# Editing a nanobody against a Novosphingobium (2Fe-2S)-binding protein

Our target was a (2Fe-2S)-binding protein from Novosphingobium, or possibly one domain of it.

Here is the target: MSSKRLDKISDYRRHGFDLQVRCRCGHVGKIDAMALTMRRLADRKSLDMGLLARDLRCSQCGGRDVTCGPI

And here is the starting nanobody: QVQLQESGGGLVQPGGSLRLSCAASGRIGSLDSASWFRQAPGKEREFVATARLRRGSTFYADSVQGRFTVSRDNAKNTVYLQMNSLKPEDTAVYYCAIQVREGPFYLETYWGQGTQVTVSS

Backbone model:
């Protein structure tokens, strides 16, 4: 399928991608990968995409059921 | 919407100090974090420092740890980078980026246009 692994947010930055985030409620947003990386670093948190995604919250519904992909 | 104006760059001798400012204007949401980057001629833009503006936590690149400090003036929506013990390798265009708690997932980013810092040996 794809030869590009996107296991960490640094992988997104290396390939020039930002994040598209979709909430189960249907809300969709684009997040600057550099900005999110810097926030994670300031919080001393992992850059792993699985762990990062669990910390995101939808501003529409407050939910945590989100998926992330490249854009 | 939101505009950023960097200032405070200039020419300084090695060992000297400068304080860069990044002033945000326009319709500003809640400030979340601020970051500083730099780009020297012929090099890729590199990370310098970041801070969570409400929580106060910070992270610095190894090359500036102990010499640079990020701070803010809450009253003026302004973020600072205090640069001490400057070295020639700190010569670069410095950029600020401000993240606000806006948008679908509480993170929108605005970039400044840069300010030149030159440390002559």
């Amino acid at each position: 399928m794809s030869s590009k692994r996107l296991d960490k947010i640094s992988d997104y930055r290396r390939h020039g991608f930002d994040l598209q985030v979709r909430c189960r409620c249907g809300h969709v947003g684009k997040i600057d990968a550099m900005a999110l990386t810097m926030r994670r670093l300031a919080d001393r948190k992992s850059l792993d995409m699985g762990l990062l995604a669990r910390d995101l919250r939808c501003s529409q519904c407050g939910g945590r059921d989100v998926t992330c992909g490249p854009i | 919407q939101v505009q950023l104006q960097e200032s405070g760059g200039g020419l300084v001798q090695p060992g000297g100090s400068l304080r860069l400012s990044c002033a945000a204007s326009g319709r500003i949401g809640s400030l979340d974090s601020a970051s500083w980057f730099r780009q020297a001629p012929g090099k890729e833009r590199e990370f310098v420092a970041t801070a969570r503006l409400r929580r106060g936590s910070t992270f610095y690149a190894d090359s500036v740890q102990g010499r640079f400090t990020v701070s803010r003036d809450n009253a003026k929506n302004t973020v600072y980078l205090q640069m001490n013990s400057l070295k020639p390798e700190d010569t670069a265009v410095y950029y600020c980026a401000i993240q606000v708690r806006e948008g679908p997932f509480y993170l929108e980013t605005y970039w400044g246009q840069g300010t030149q810092v030159t440390v002559s040996s």

The site combined a target helix, from Met34 to Asp43, with neighboring strands and loops, including Arg57 to Gln60. Numbering is sequential along each chain and follows no antibody scheme. Every structure and outcome here was computed, and none was measured. A script made each candidate by editing the best design so far, the incumbent.

## 1. S33T+F105L

Binder Ser33, in CDR1, had no steady contact, while Phe105, in CDR3, lay against target Val21, Gly29, Ile31, Arg57 and Cys58. Relative to the start, the predicted interaction was neither clearly stronger nor weaker, so the start stayed. Thr33 reached target Met38, and Leu105 kept Val21 and Cys58 while adding His27 and a backbone hydrogen bond to Lys30. Gains and losses may have balanced.

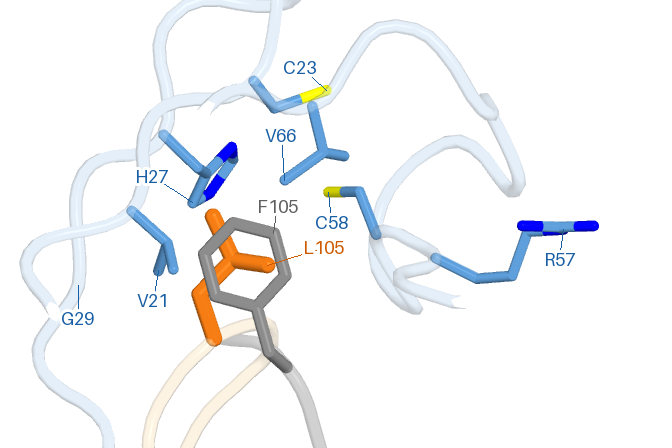
F105L near target Val21, His27 and Cys58, with the old side chain gray, the new one orange and target residues blue. Only one of the repeated predictions is pictured each time, with dashes for its possible hydrogen bonds; the text goes by what most predictions agree on, which may be fewer bonds.

## 2. S33T+Q99S

This candidate paired the Ser33 edit with one at CDR3's Gln99, which touched target Ala35. Its affinity was estimated to be higher, and it became the incumbent. Thr33 met target Met38 and Arg39, while Ser99 still touched Ala35. Threonine's extra methyl or the smaller serine may have suited the helix, but neither edit was isolated.

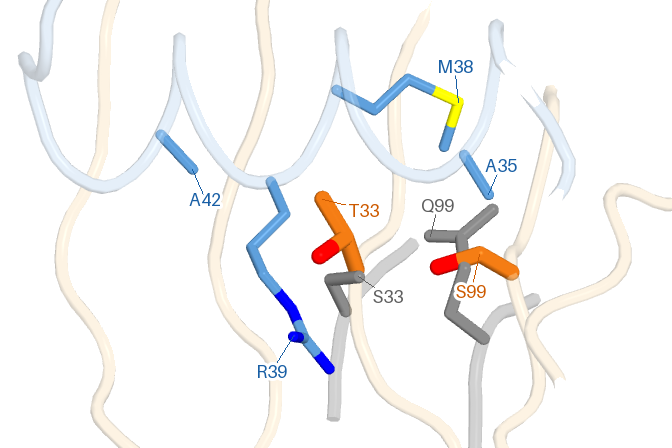
S33T+Q99S beside target Ala35, Met38 and Arg39.

## 3. T109M

CDR3's Thr109 hydrogen-bonded to target Asp32 and the Ala35 backbone, and touched Met34. With this edit, recognition was predicted to improve, and it was carried forward. Met109 rested on target Met34 and Ala35, and binder Leu107 gained a backbone bond to target Lys30. Covering this nonpolar patch was probably worth more than threonine's hydrogen bonds.

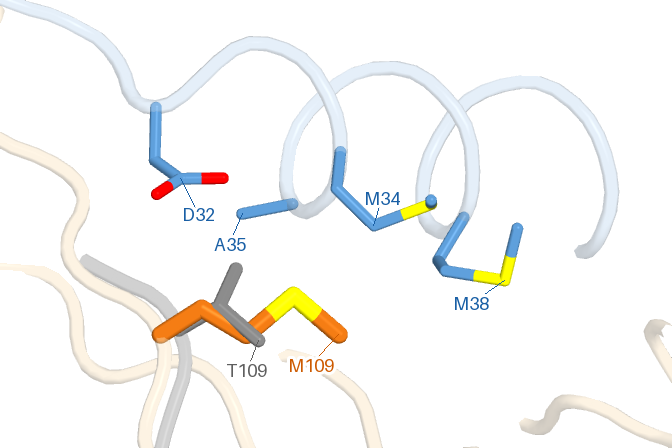
T109M beside target Asp32, Met34 and Ala35.

## 4. T33I+R55K+R101D

Binder Thr33 touched target Met38, CDR2's Arg55 grazed target Asp43, and CDR3's Arg101 sat near the like-charged target Arg39. Honestly, the prediction looked like a large step backward. Ile33 touched Met38 and Arg39, and Lys55 stayed marginal. Asp101 only brushed Arg39, so reversing the charge bought no salt bridge. These contacts did not explain so large a drop.

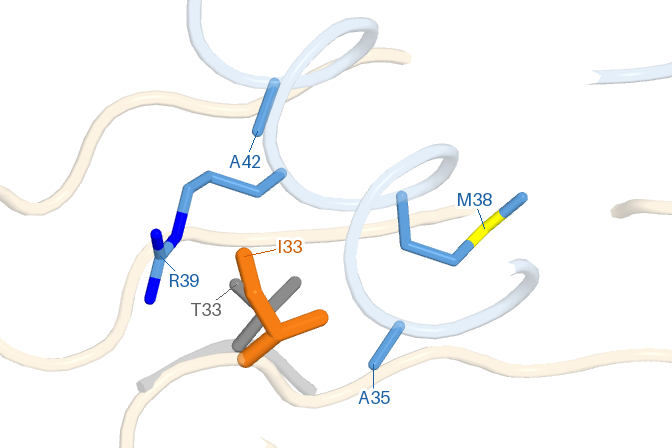
T33I beside target Met38 and Arg39.

## 5. F105L

Binder Phe105 now nestled among target residues including Val21, Cys23, His27, Cys58 and Val66. The edit left the modelled interaction about as strong as the incumbent's, and was not kept. Leucine retained Val21, His27, Cys58 and the backbone bond to Lys30, suggesting that this pocket did not require an aromatic ring.

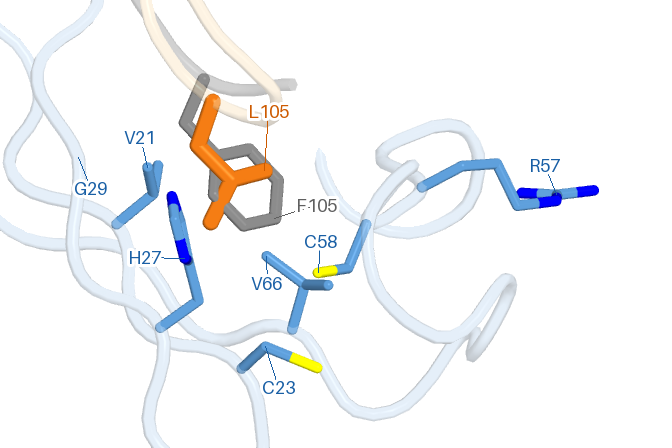
F105L among target Val21, Cys23, His27, Cys58 and Val66.

## 6. A51I+R52N+M109N

In CDR2, Ala51 skimmed target Ala42 and Arg52 formed a salt bridge with target Asp43. Binder Met109 covered target Met34 and Ala35. Estimated affinity fell below the incumbent's. Ile51 remained peripheral, Asn52 offered Asp43 only a hydrogen bond, and Asn109 put a polar amide on the nonpolar patch. Either asparagine could have been costly.

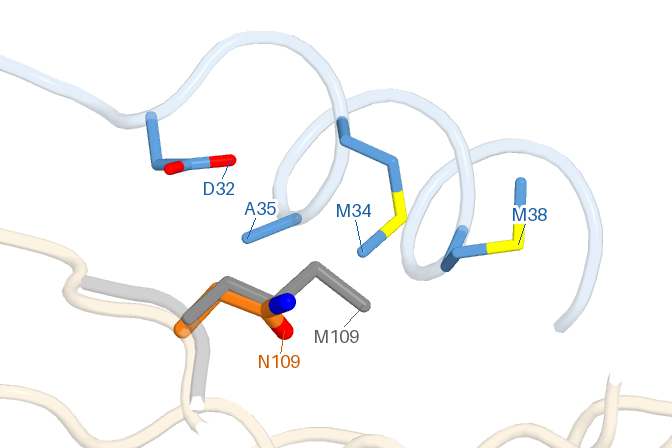
M109N beside target Met34 and Ala35.

## 7. S57R

CDR2's Ser57 hardly reached target Ala42 and Asp43. Recognition was expected to continue essentially unaltered, and the incumbent stood. The new arginine did form a salt bridge with Asp43, but the cost of shedding water and ordering a long side chain may have offset the attraction.

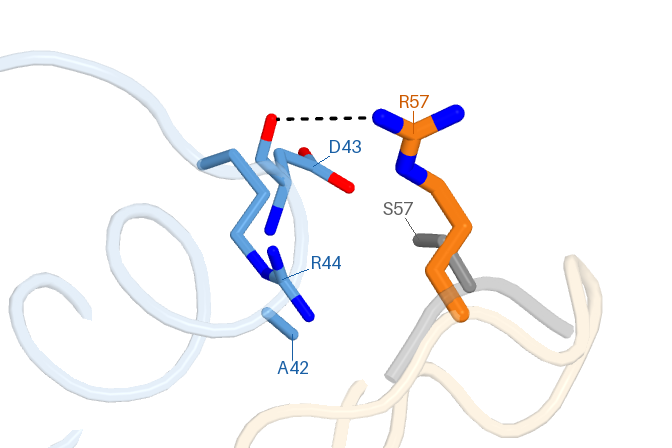
S57R beside target Ala42, Asp43 and Arg44.

## 8. S57I+F105L+Y106N

Binder Ser57 sat at the fringe, Phe105 occupied its pocket, and neighboring Tyr106 leaned on target Gly29. In the prediction, this candidate looked like an improvement, and all three edits were kept. Ile57 and Asn106 made only glancing contacts, Leu105 touched target Val21, Arg22, Cys23, His27, Cys58 and Val66, and binder Pro104 gained a backbone bond to target Ser59. Perhaps CDR3 settled more snugly. Since F105L alone had been neutral, the gain apparently needed at least one other edit.

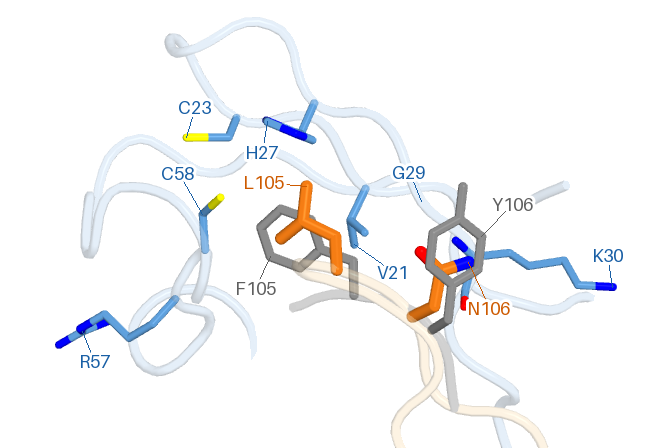
F105L+Y106N near target Val21, His27, Gly29 and Cys58.

## 9. T33G+L107F

Binder Thr33 touched target Arg39. CDR3's Leu107 paired its backbone with target Lys30 and Asp32 and lay against Ile31 and Ala35. Relative to the incumbent, these edits made the predicted interaction far weaker. Gly33 had no steady contact, Phe107 lay along the helix without those backbone bonds, and binder Asp32 lost its salt bridge to target Arg39. Either a looser CDR1 or the bulky ring could have been responsible.

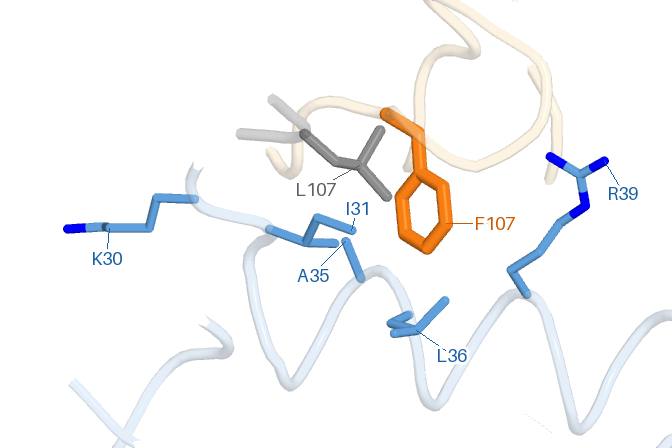
L107F near target Ile31, Ala35, Leu36 and Arg39.

## 10. D32Q

The binder's Asp32, in CDR1, formed that salt bridge with target Arg39. This variant's affinity was estimated to be far lower than the incumbent's. It could not be placed reliably on the target, leaving no new contacts to read. The likely cause was that neutral glutamine could not replace the charge pairing.

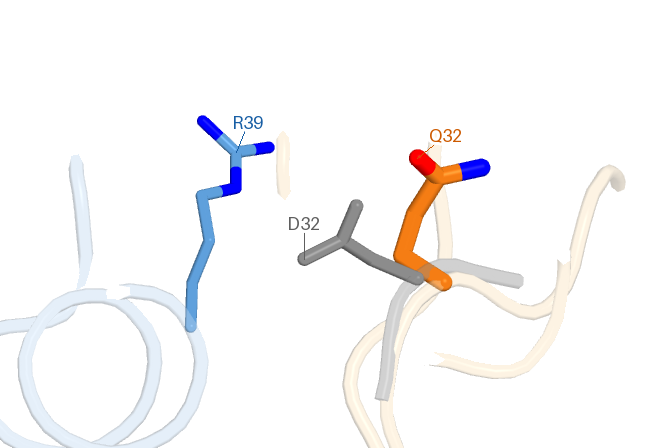
D32Q near target Arg39, with the variant laid onto the earlier design's pose.

## 11. R52Q+G103P

Binder Arg52 bridged to target Asp43 but also pressed against positive Arg39, while CDR3's Gly103 grazed target Ser59. Predicted recognition was about unchanged, and neither edit was kept. Both new residues touched only lightly, and binder Asn106 gained a hydrogen bond to the target's Lys30 backbone. Removing a repulsion may have compensated for losing the bridge.

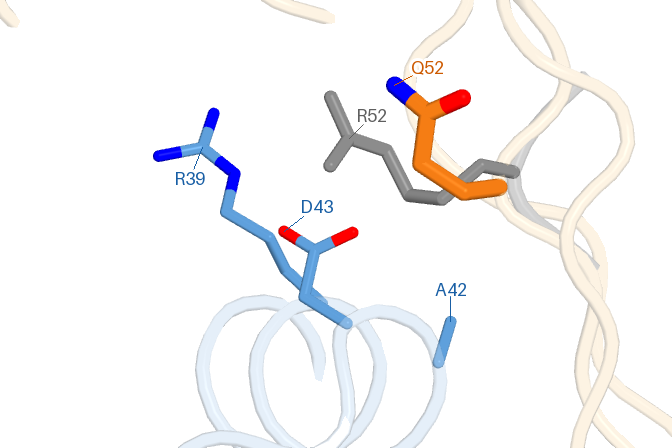
R52Q beside target Arg39, Ala42 and Asp43.

## 12. M109V

Binder Met109 lay across target Asp32, Met34 and Ala35. Frankly, the computed result looked like a step backward. Valine touched the same residues, although binder Phe47 lost its contact with target Met38. Methionine's long, flexible chain probably fitted better than short, branched ones like valine or the original threonine.

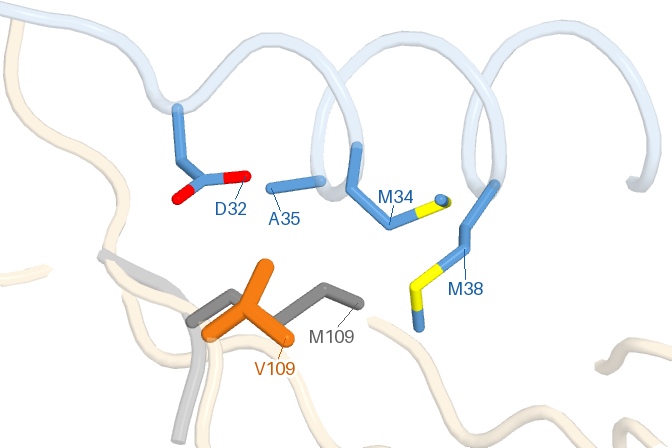
M109V beside target Asp32, Met34, Ala35 and Met38.

## 13. F59D+L107F

CDR2's Phe59 rested on target Leu41 and Arg44, and binder Leu107 on target Ile31 and Ala35. The edits made the modelled interaction much weaker than the incumbent's, and no trustworthy arrangement emerged. A charge beside Leu41 or a ring at binder position 107 could each have disrupted the packing.

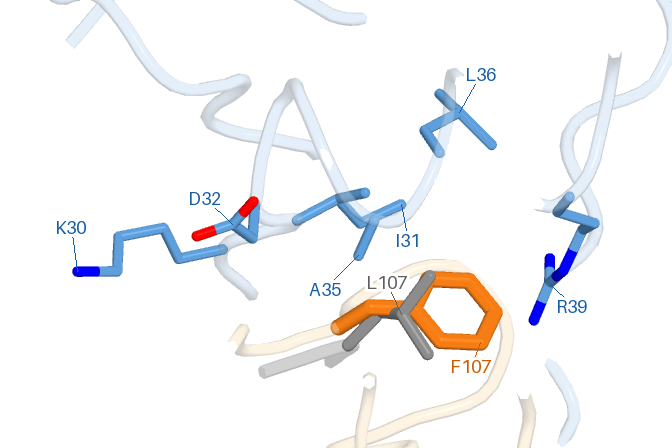
L107F near target Ile31 and Ala35, with the variant laid onto the earlier design's pose.

## 14. I57V

Binder Ile57 only brushed target Ala42, Asp43 and Arg44. Estimated affinity was close to that of the incumbent, which stayed. Valine settled against Ala42, but trimming one carbon at this edge apparently mattered little.

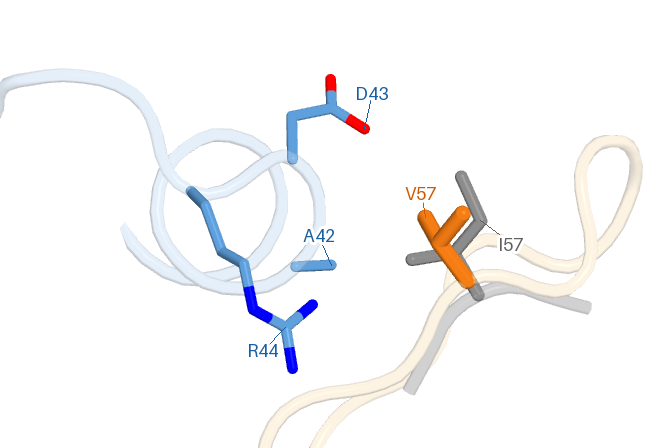
I57V beside target Ala42, Asp43 and Arg44.

## 15. T58D+L107Y

CDR2's Thr58 bonded through its backbone to target Arg44, while binder Leu107 had its backbone pairing and its contacts with target Ile31 and Ala35. Recognition was predicted to deteriorate sharply. Both positions kept their backbone bonds, but Tyr107 lost Ala35. The ring may have fitted poorly, though the added charge of Asp58 could also have hurt.

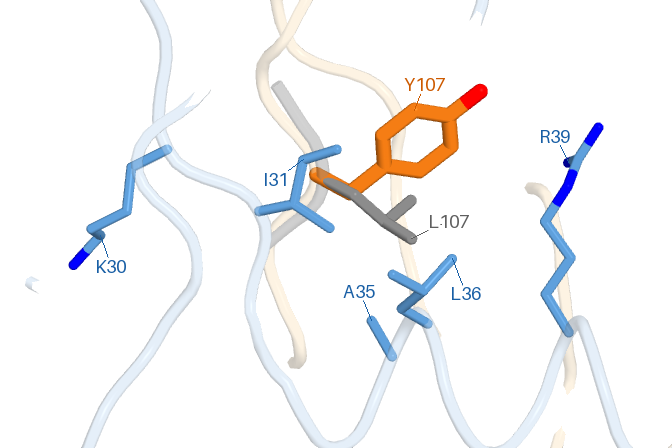
L107Y near target Lys30, Ile31 and Ala35.

## 16. R52N+N106P+L107H

Binder Arg52 paired with target Asp43, Asn106 skimmed the target strand around Gly29, and Leu107 bonded to target Lys30 and Asp32. Honestly, this prediction looked like a major setback, with no dependable placement on the target. Proline may have distorted CDR3, histidine may have fitted badly, or the lost salt bridge may have mattered.

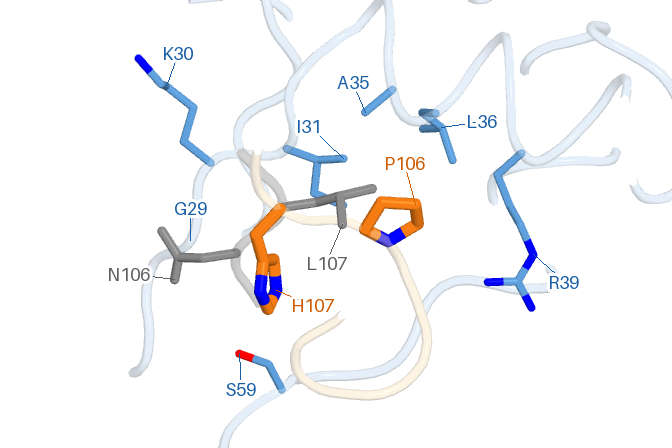
N106P+L107H near target Gly29, Lys30, Ile31 and Ala35.

## The final design and its lessons

Candidate 8 remained the best, carrying S33T+S57I+Q99S+F105L+Y106N+T109M, and its predicted binding was far better than the start's.

Here is its sequence: QVQLQESGGGLVQPGGSLRLSCAASGRIGSLDTASWFRQAPGKEREFVATARLRRGITFYADSVQGRFTVSRDNAKNTVYLQMNSLKPEDTAVYYCAISVREGPLNLEMYWGQGTQVTVSS

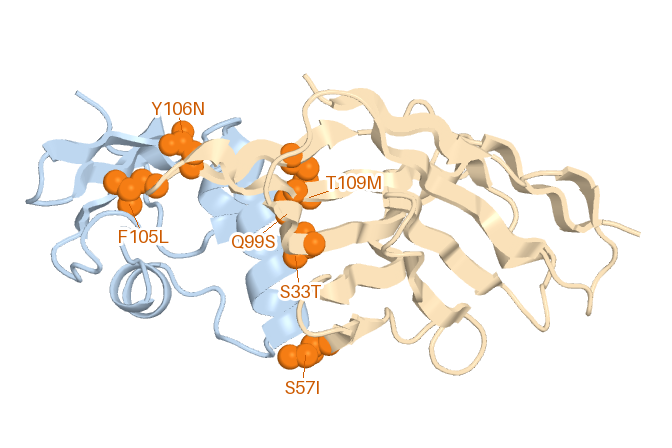
The whole final complex, with the target pale blue, the binder pale orange and side chains that differ from the start as orange spheres.

So what did this target want? Along its helix, the predictions favored a negative charge at binder position 32, facing target Arg39, and a long nonpolar side chain at 109, over target Met34 and Ala35. Binder Phe37, Phe47 and Phe59 together covered target Met34, Met38 and Leu41, though none was tested alone.

Beside the strands and loops, they favored a CDR3 held by backbone bonds from Pro104 and Leu107, with a hydrophobic residue at 105, where leucine served as well as phenylalanine. Binder position 57 was tolerant, and an extra salt bridge there brought no clear gain.

The predictions argued against neutralizing binder Asp32 or shortening Met109. They also favored keeping leucine at 107: every candidate with a ring there fared far worse, although each carried other edits too.